The target is a bacterial FMN-binding domain-containing protein.

Target sequence: MELREKLPLFRMSTLLAILFLLPFYTFSLNKKPEEVLKGLYPSAEIEVEDIILTEEQVKEVEKLSGTKLNTRFVTFYIVKKDGKVLAYGYVDIHRVRTKPEAVLYVISPKGKIELIEVLAFHEPLEYLPPKNWLKLFEGKDINAPLRVKKDIPNVTGATLTARAITKNAKKVLALWQVLFGGKE

Starting binder sequence: MIRVNMITVTDGEETTVELVFTREEAQEVARELKEFLEANGDDMRSTPGLGEAYERLTNLYNQLVEELAK

The two are predicted to dock like this:
Amino acid sequence: MELREKLPLFRMSTLLAILFLLPFYTFSLNKKPEEVLKGLYPSAEIEVEDIILTEEQVKEVEKLSGTKLNTRFVTFYIVKKDGKVLAYGYVDIHRVRTKPEAVLYVISPKGKIELIEVLAFHEPLEYLPPKNWLKLFEGKDINAPLRVKKDIPNVTGATLTARAITKNAKKVLALWQVLFGGKE
Amino acid sequence: MIRVNMITVTDGEETTVELVFTREEAQEVARELKEFLEANGDDMRSTPGLGEAYERLTNLYNQLVEELAK
């Protein structure tokens, strides 16, 4: 009972300490890409392919994306149902500060972004771009500029992450085009 | 020719696909794969879905090294 009468002062100090620490207690997004894809395509099977790009494929990706590709090793998640490809998943890792952030890009069979989903994020949540911002990528293809302050608005307080996601969206679309697009 | 098996996974079921390289191609891929795994391995192992890719690529690297030693 006596604790209640002192609670406002004690609570204010405790709340300030807790609120000050909450942004630094990690909200660990830890979503498996297969689980996200199964949620989007519940009756589909998911084939995981590790791909070694040729040097010619690397050059074409760099030409299409306008960025250097520092690896020949990529992994795609191919979503199939009844022998038909429904979507392609690609997990991209980037570093903004000290820890990696993992982003799933879902690409349609027509080479358009269907979804961007953050799988792992180890910084305070105010640095995470909002879901409504991620939705702005939907329907974009390799012909879109995909540049912050052009066709993609900036995110105040998350500029580095927004730029990374946007640049890597163009890279993923270029990878898709070279590996799976243009089949005749 | 250097022959190795890459693991493909479908809904958790593993199968293999044979990759065939010239000796020169295998040496180049092994070097690049070693560099890639060293540079990215910690991030891959801590990232959902990519830890399994790290293990598959490590297996591929070990096969390449073994075959090249013959």

Every structure and outcome that follows is computed by a structural model, so the effects are plausible but have not been checked by experiment.

We begin with two substitutions in the binder, Ile7Arg and Leu50Ile. Ile7, on the first strand, only grazes the target's Asp50, while Leu50, on the second helix, rests against the target's Val91 and Ile93. The design is predicted to bind about as well as the start, which remains the incumbent. Arg7 is just as peripheral and Ile50 keeps the same partners, suggesting that this greasy patch accepts either isomer.

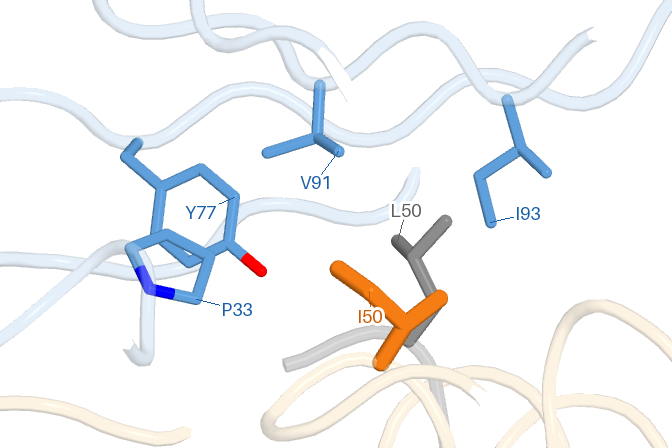
Leu50Ile near the target's Pro33, Tyr77, Val91 and Ile93, with the old side chain gray, the new one orange and target residues blue. Dashes in these pictures mark polar contacts in a single prediction; the text goes by what most predictions agree on, which may be fewer bonds.

Next come Arg56Asn and Leu60Ala, both on the binder's second helix. Arg56 forms a salt bridge with the target's Asp50, and Leu60 brushes the target's Ile52. Predicted binding is far worse, and the incumbent stays. The binder sits differently, with neither new residue in steady contact. Losing the charge pair is a plausible cause, but the smaller side chain at 60 may contribute.

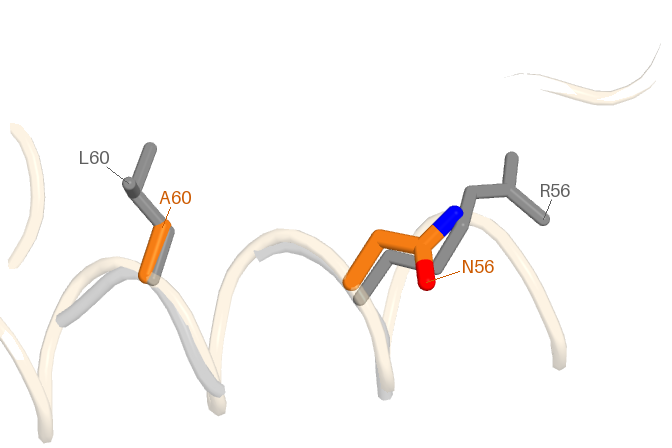
Arg56Asn and Leu60Ala, with the old binder laid onto the new pose and no target residue near enough to draw.

Now take Met6Val, on the binder's first strand, where methionine lies against the target's Asp50 and Ile52. This design is predicted to bind much worse and is set aside. The pose changes, and Val6 has no lasting contact. Valine is probably too short to cover that surface, and nothing else here fills in.

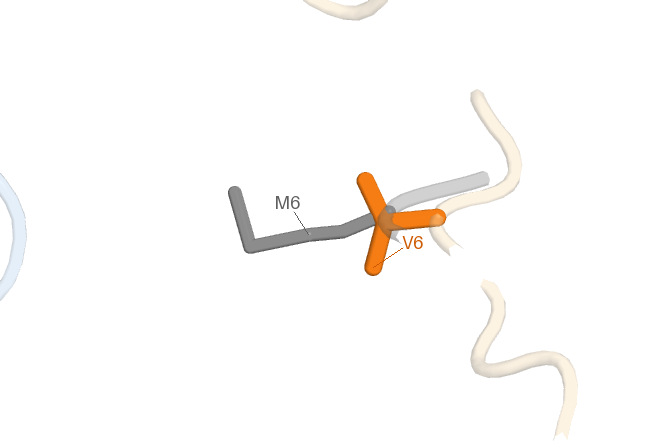
Met6Val, with the old binder laid onto the new pose and no target residue within drawing range.

The following design pairs two loop substitutions, Asp11Val and Pro48Ile. The binder's Asp11 makes a salt bridge to the target's Lys38, leans on its Glu45 and hydrogen-bonds to the backbone of its Ile46. Pro48 nestles against the target's Asn30, Lys31 and Lys32. Far worse binding is predicted, so neither is kept. The binder shifts, and both positions lose steady contact. Valine cannot pair with lysine and isoleucine lacks proline's rigidity, so either could be responsible.

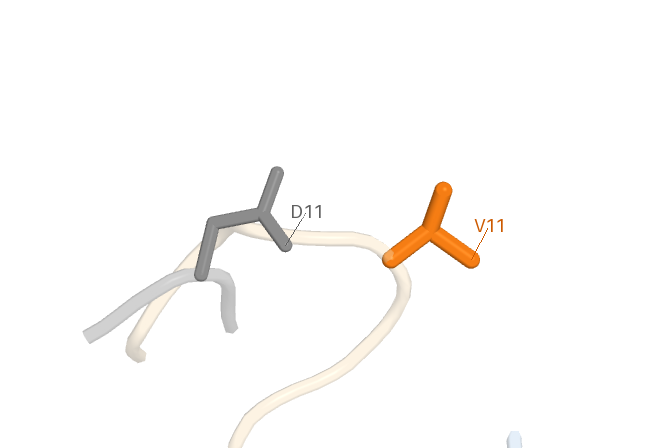
Asp11Val, with the old binder laid onto the new pose and no target residue close enough to show.

We turn to Met6Arg with Val29Ala. Met6, again, covers the target's Asp50 and Ile52, and Val29, on the binder's first helix, lightly touches the target's Ile52, Arg72 and Phe73. The pair is predicted to bind far worse, leaving the incumbent in place. The model finds no placement it trusts, so there are no contacts to interpret. Arginine may replace methionine's nonpolar surface poorly, or alanine may leave a gap.

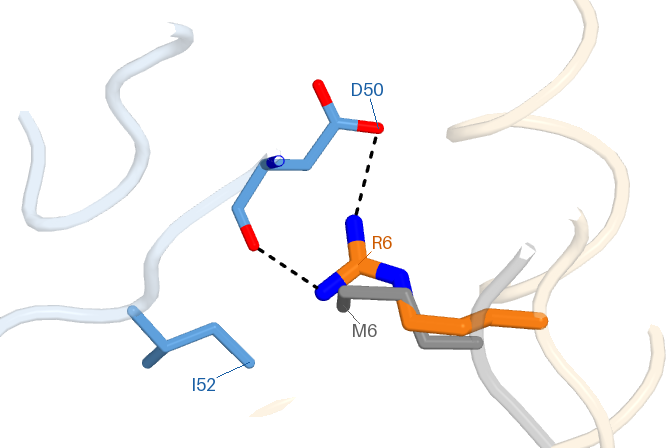
Met6Arg beside the target's Asp50 and Ile52.

Consider Thr47Ile, in the loop between the binder's helices, where threonine sits against the target's Ile93. This design is predicted to bind better and becomes the incumbent. Ile47 now packs against the target's Ala102. The neighborhood is hydrophobic, so trading a hydroxyl for more hydrocarbon probably improves the fit.

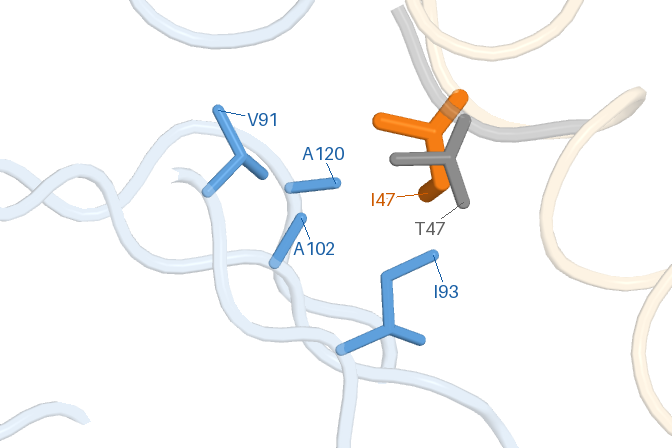
Thr47Ile among the target's Val91, Ile93, Ala102 and Ala120.

On that background come Met6Val and Leu57Trp. Met6 lies on the target's Asp50 and Ile52, while Leu57, on the binder's second helix, scarcely reaches that same aspartate. Together they are predicted to bind better, and both are carried forward. Val6 makes no steady contact, but Trp57 spreads across the target's Asp50, Ile51, Ile52 and Phe73, and the binder's Ile47 also picks up the target's Ile93. Since Met6Val alone did badly earlier, the large ring probably supplies the gain, taking over the surface methionine covered, although it is never tested alone.

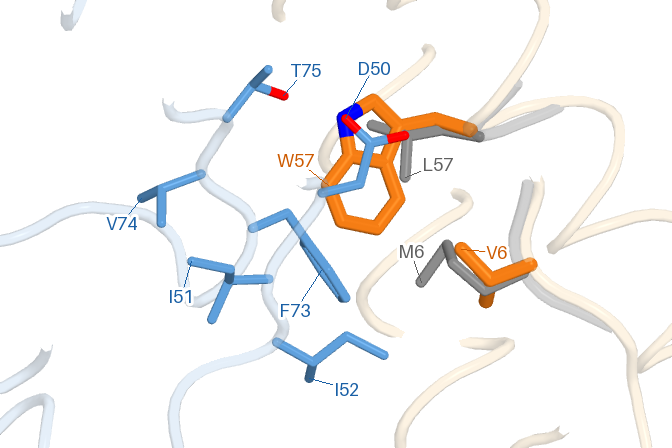
Leu57Trp and Met6Val with the target's Asp50, Ile51, Ile52, Phe73, Val74 and Thr75.

Leu33Thr alters the binder's first helix where it meets the target's Phe73. The prediction is for much worse binding, and the incumbent holds. Thr33 still touches the ring, but the binder's Glu32 no longer packs against the target's Arg72. A small, polar side chain is likely a poor partner for phenylalanine, and branching next to the backbone is unfavorable in a helix.

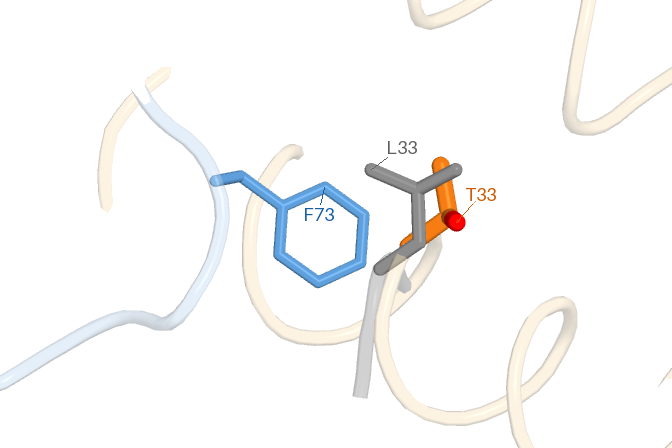
Leu33Thr next to the target's Phe73.

Asp11Lys reverses the charge of the binder residue that engages the target's Lys38, Glu45 and Ile46. It is predicted to bind worse and is dropped. Lys11 finds a salt bridge with the target's Glu45, but gives up Lys38 and the hydrogen bonds to Ile46. The binder's Val9 also loses its backbone pairing with the target's Val48, and Thr10 comes off the target's Glu45. Aspartate seems to pin down the end of the paired strand, a job the new charge pair does not do.

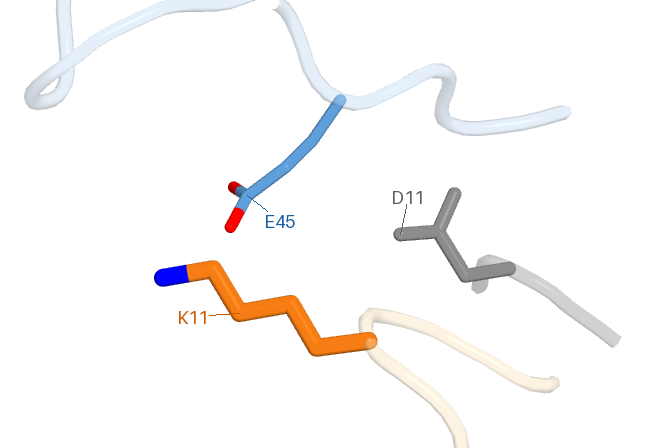
Asp11Lys and the target's Glu45, with the old binder laid onto the new pose.

We return to the binder's Leu33, still resting on the target's Phe73, with Leu33Ile. Predicted binding is worse, so leucine stays. Ile33 keeps the contact, but the binder's Trp57 slips off the target's Ile51. Isoleucine costs less than threonine did, which suggests that hydrophobicity helps but that leucine's shape matters too, since both replacements branch close to the backbone.

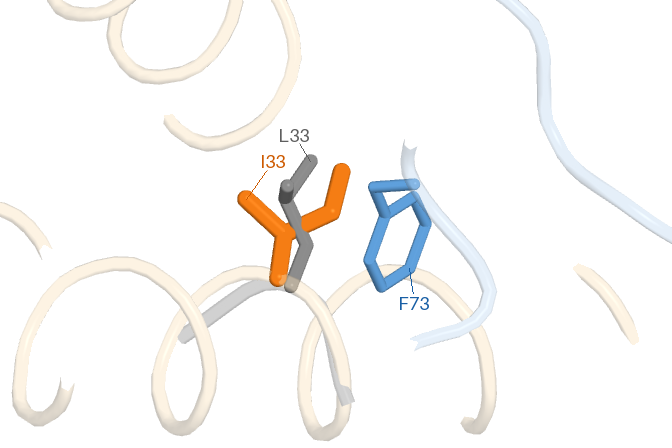
Leu33Ile against the target's Phe73.

Val9Phe and Gly49Tyr each introduce a ring. The binder's Val9 packs on the target's Val48 and pairs with its backbone, and Gly49, in the loop between the helices, skims the target's Lys32, Pro33 and Tyr77. This design is predicted to bind far worse and is not kept. Phe9 preserves valine's contacts, and Tyr49 presses on the target's Lys32, Pro33 and Leu119. Meanwhile the binder's Ile47, Leu50 and Trp57 lose the target's Ala102, Val91 and Ile51, respectively. The added bulk may prop the interface open, though we cannot say which ring is responsible.

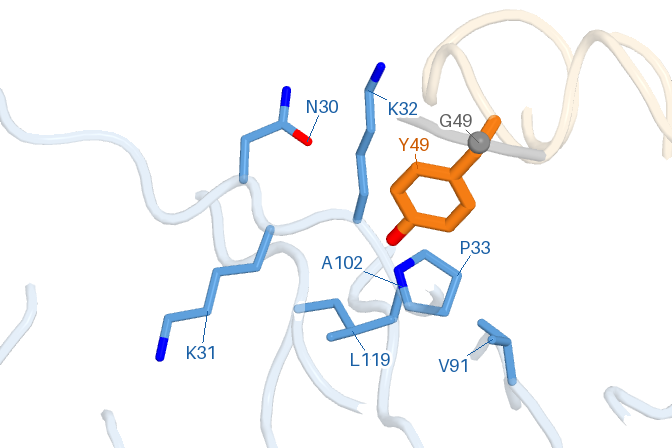
Gly49Tyr amid the target's Asn30, Lys31, Lys32, Pro33, Val91, Ala102 and Leu119.

With Arg56Met, the binder's partner for the target's Asp50 changes on its own. Binding is predicted to be far worse, and the incumbent stands. No reliable pose emerges. Methionine is long but uncharged, and since the design with asparagine also suffered, the salt bridge looks important.

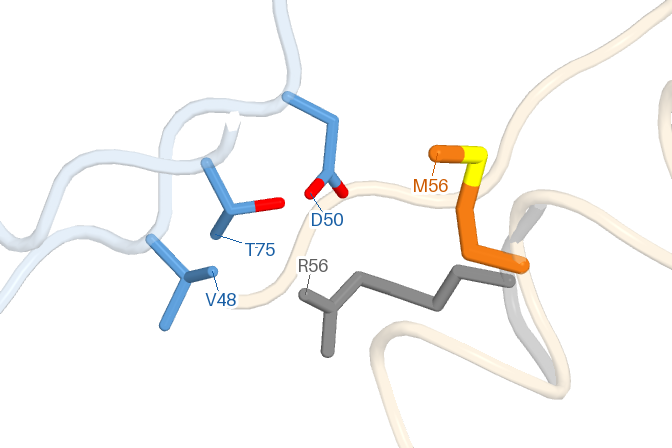
Arg56Met near the target's Val48, Asp50 and Thr75.

Thr10His sits on the binder's first strand, where threonine leans on the target's Glu45. Predicted binding is essentially unchanged, and threonine is retained. His10 makes only glancing contact with the target's Glu45, Ile46 and Glu47, so this side chain probably contributes little.

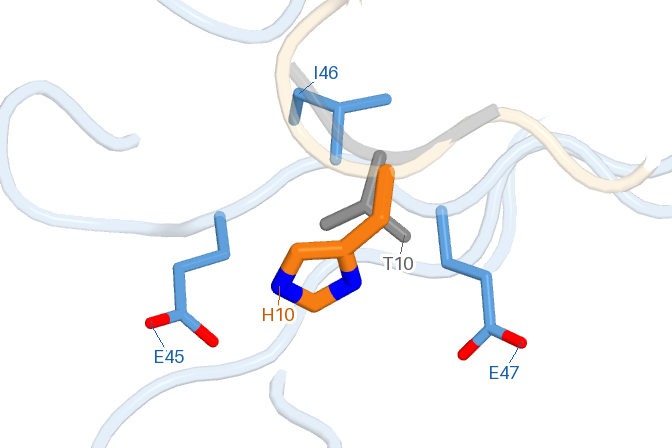
Thr10His alongside the target's Glu45, Ile46 and Glu47.

At the end of the binder's first helix, Met44Val replaces a residue that hardly touches the target's Ile93. The design is predicted to bind worse and is discarded. Val44 actually packs against that isoleucine, so the contacts do not explain the loss. Valine's low preference for helices is one possibility.

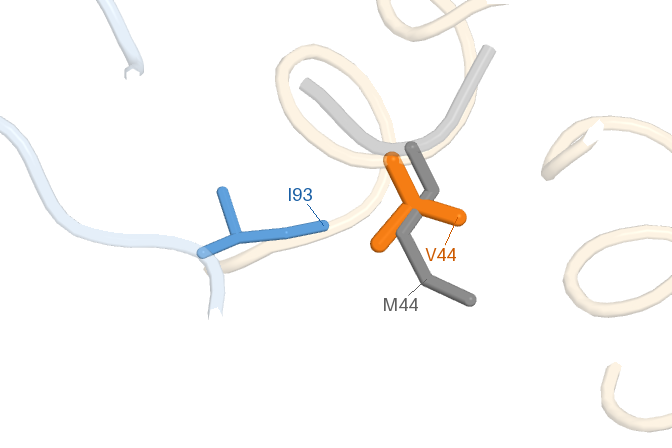
Met44Val by the target's Ile93.

Val17Thr lies on the binder's second strand, with no steady hold on the target. Better binding is predicted, and this design takes over as the incumbent. Thr17 makes no steady contact either, so the interface offers no explanation. Any benefit may come through the binder's own fold.

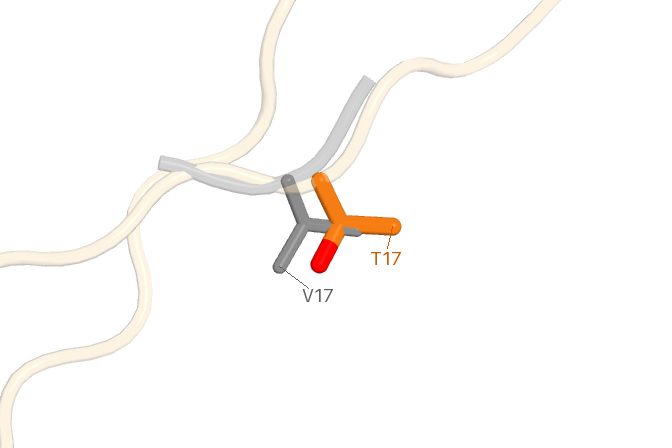
Val17Thr, with no target residue near enough to be drawn.

Then come Val9Arg and Glu32Met. The binder's Val9 pairs with and packs on the target's Val48, while Glu32, on the first helix, forms a salt bridge with the target's Arg72 and touches its Phe73. This combination is predicted to bind worse, and the incumbent remains. Arg9 keeps the backbone bond but loses the packing, and Met32 touches both of glutamate's partners without the charge pair. The binder's Trp57 also loses a hydrogen bond to the target's Thr75. Either substitution could account for the decline.

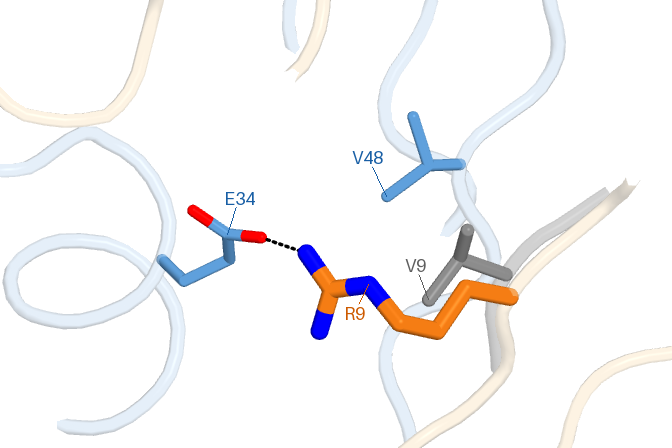
Val9Arg near the target's Glu34 and Val48.

The best design overall carries Met6Val, Val17Thr, Thr47Ile and Leu57Trp. It is predicted to bind far better than the start, with a confidently modelled interface.

Final binder sequence: MIRVNVITVTDGEETTTELVFTREEAQEVARELKEFLEANGDDMRSIPGLGEAYERWTNLYNQLVEELAK

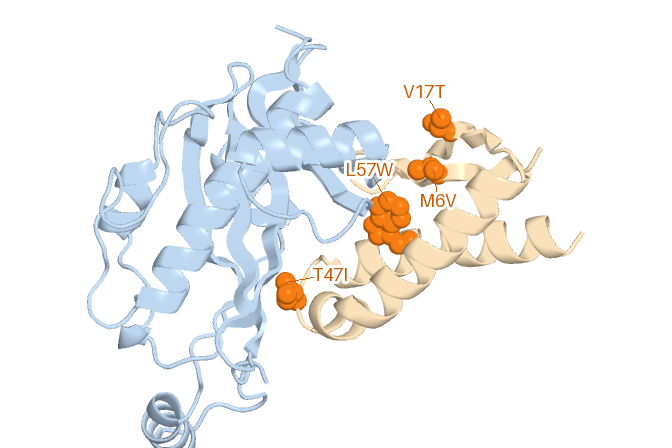
The whole final complex, with the target pale blue, the binder pale orange and side chains that differ from the start as orange spheres.

So what does this target want? The predictions favor a binder strand that pairs with the target's Ile46 and Val48, with valine at binder position 9 and aspartate at 11 to meet the target's Lys38. They favor arginine at binder position 56 for the target's Asp50 and, less certainly, glutamate at 32 for its Arg72. Two hydrophobic patches carry much of the rest. The target's Ile52 and Phe73 are best covered by the binder's Trp57 and Leu33, supported by Val29 and Phe36. The target's Val91, Ile93 and Ala102 suit isoleucine at binder position 47 and leucine or isoleucine at 50.

On the binder, the predictions argue against removing the charge at 56, reversing it at 11, putting side chains that branch near the backbone at 33 or 44, adding rings at 9 and 49 together, and shortening Met6 unless another residue covers its patch.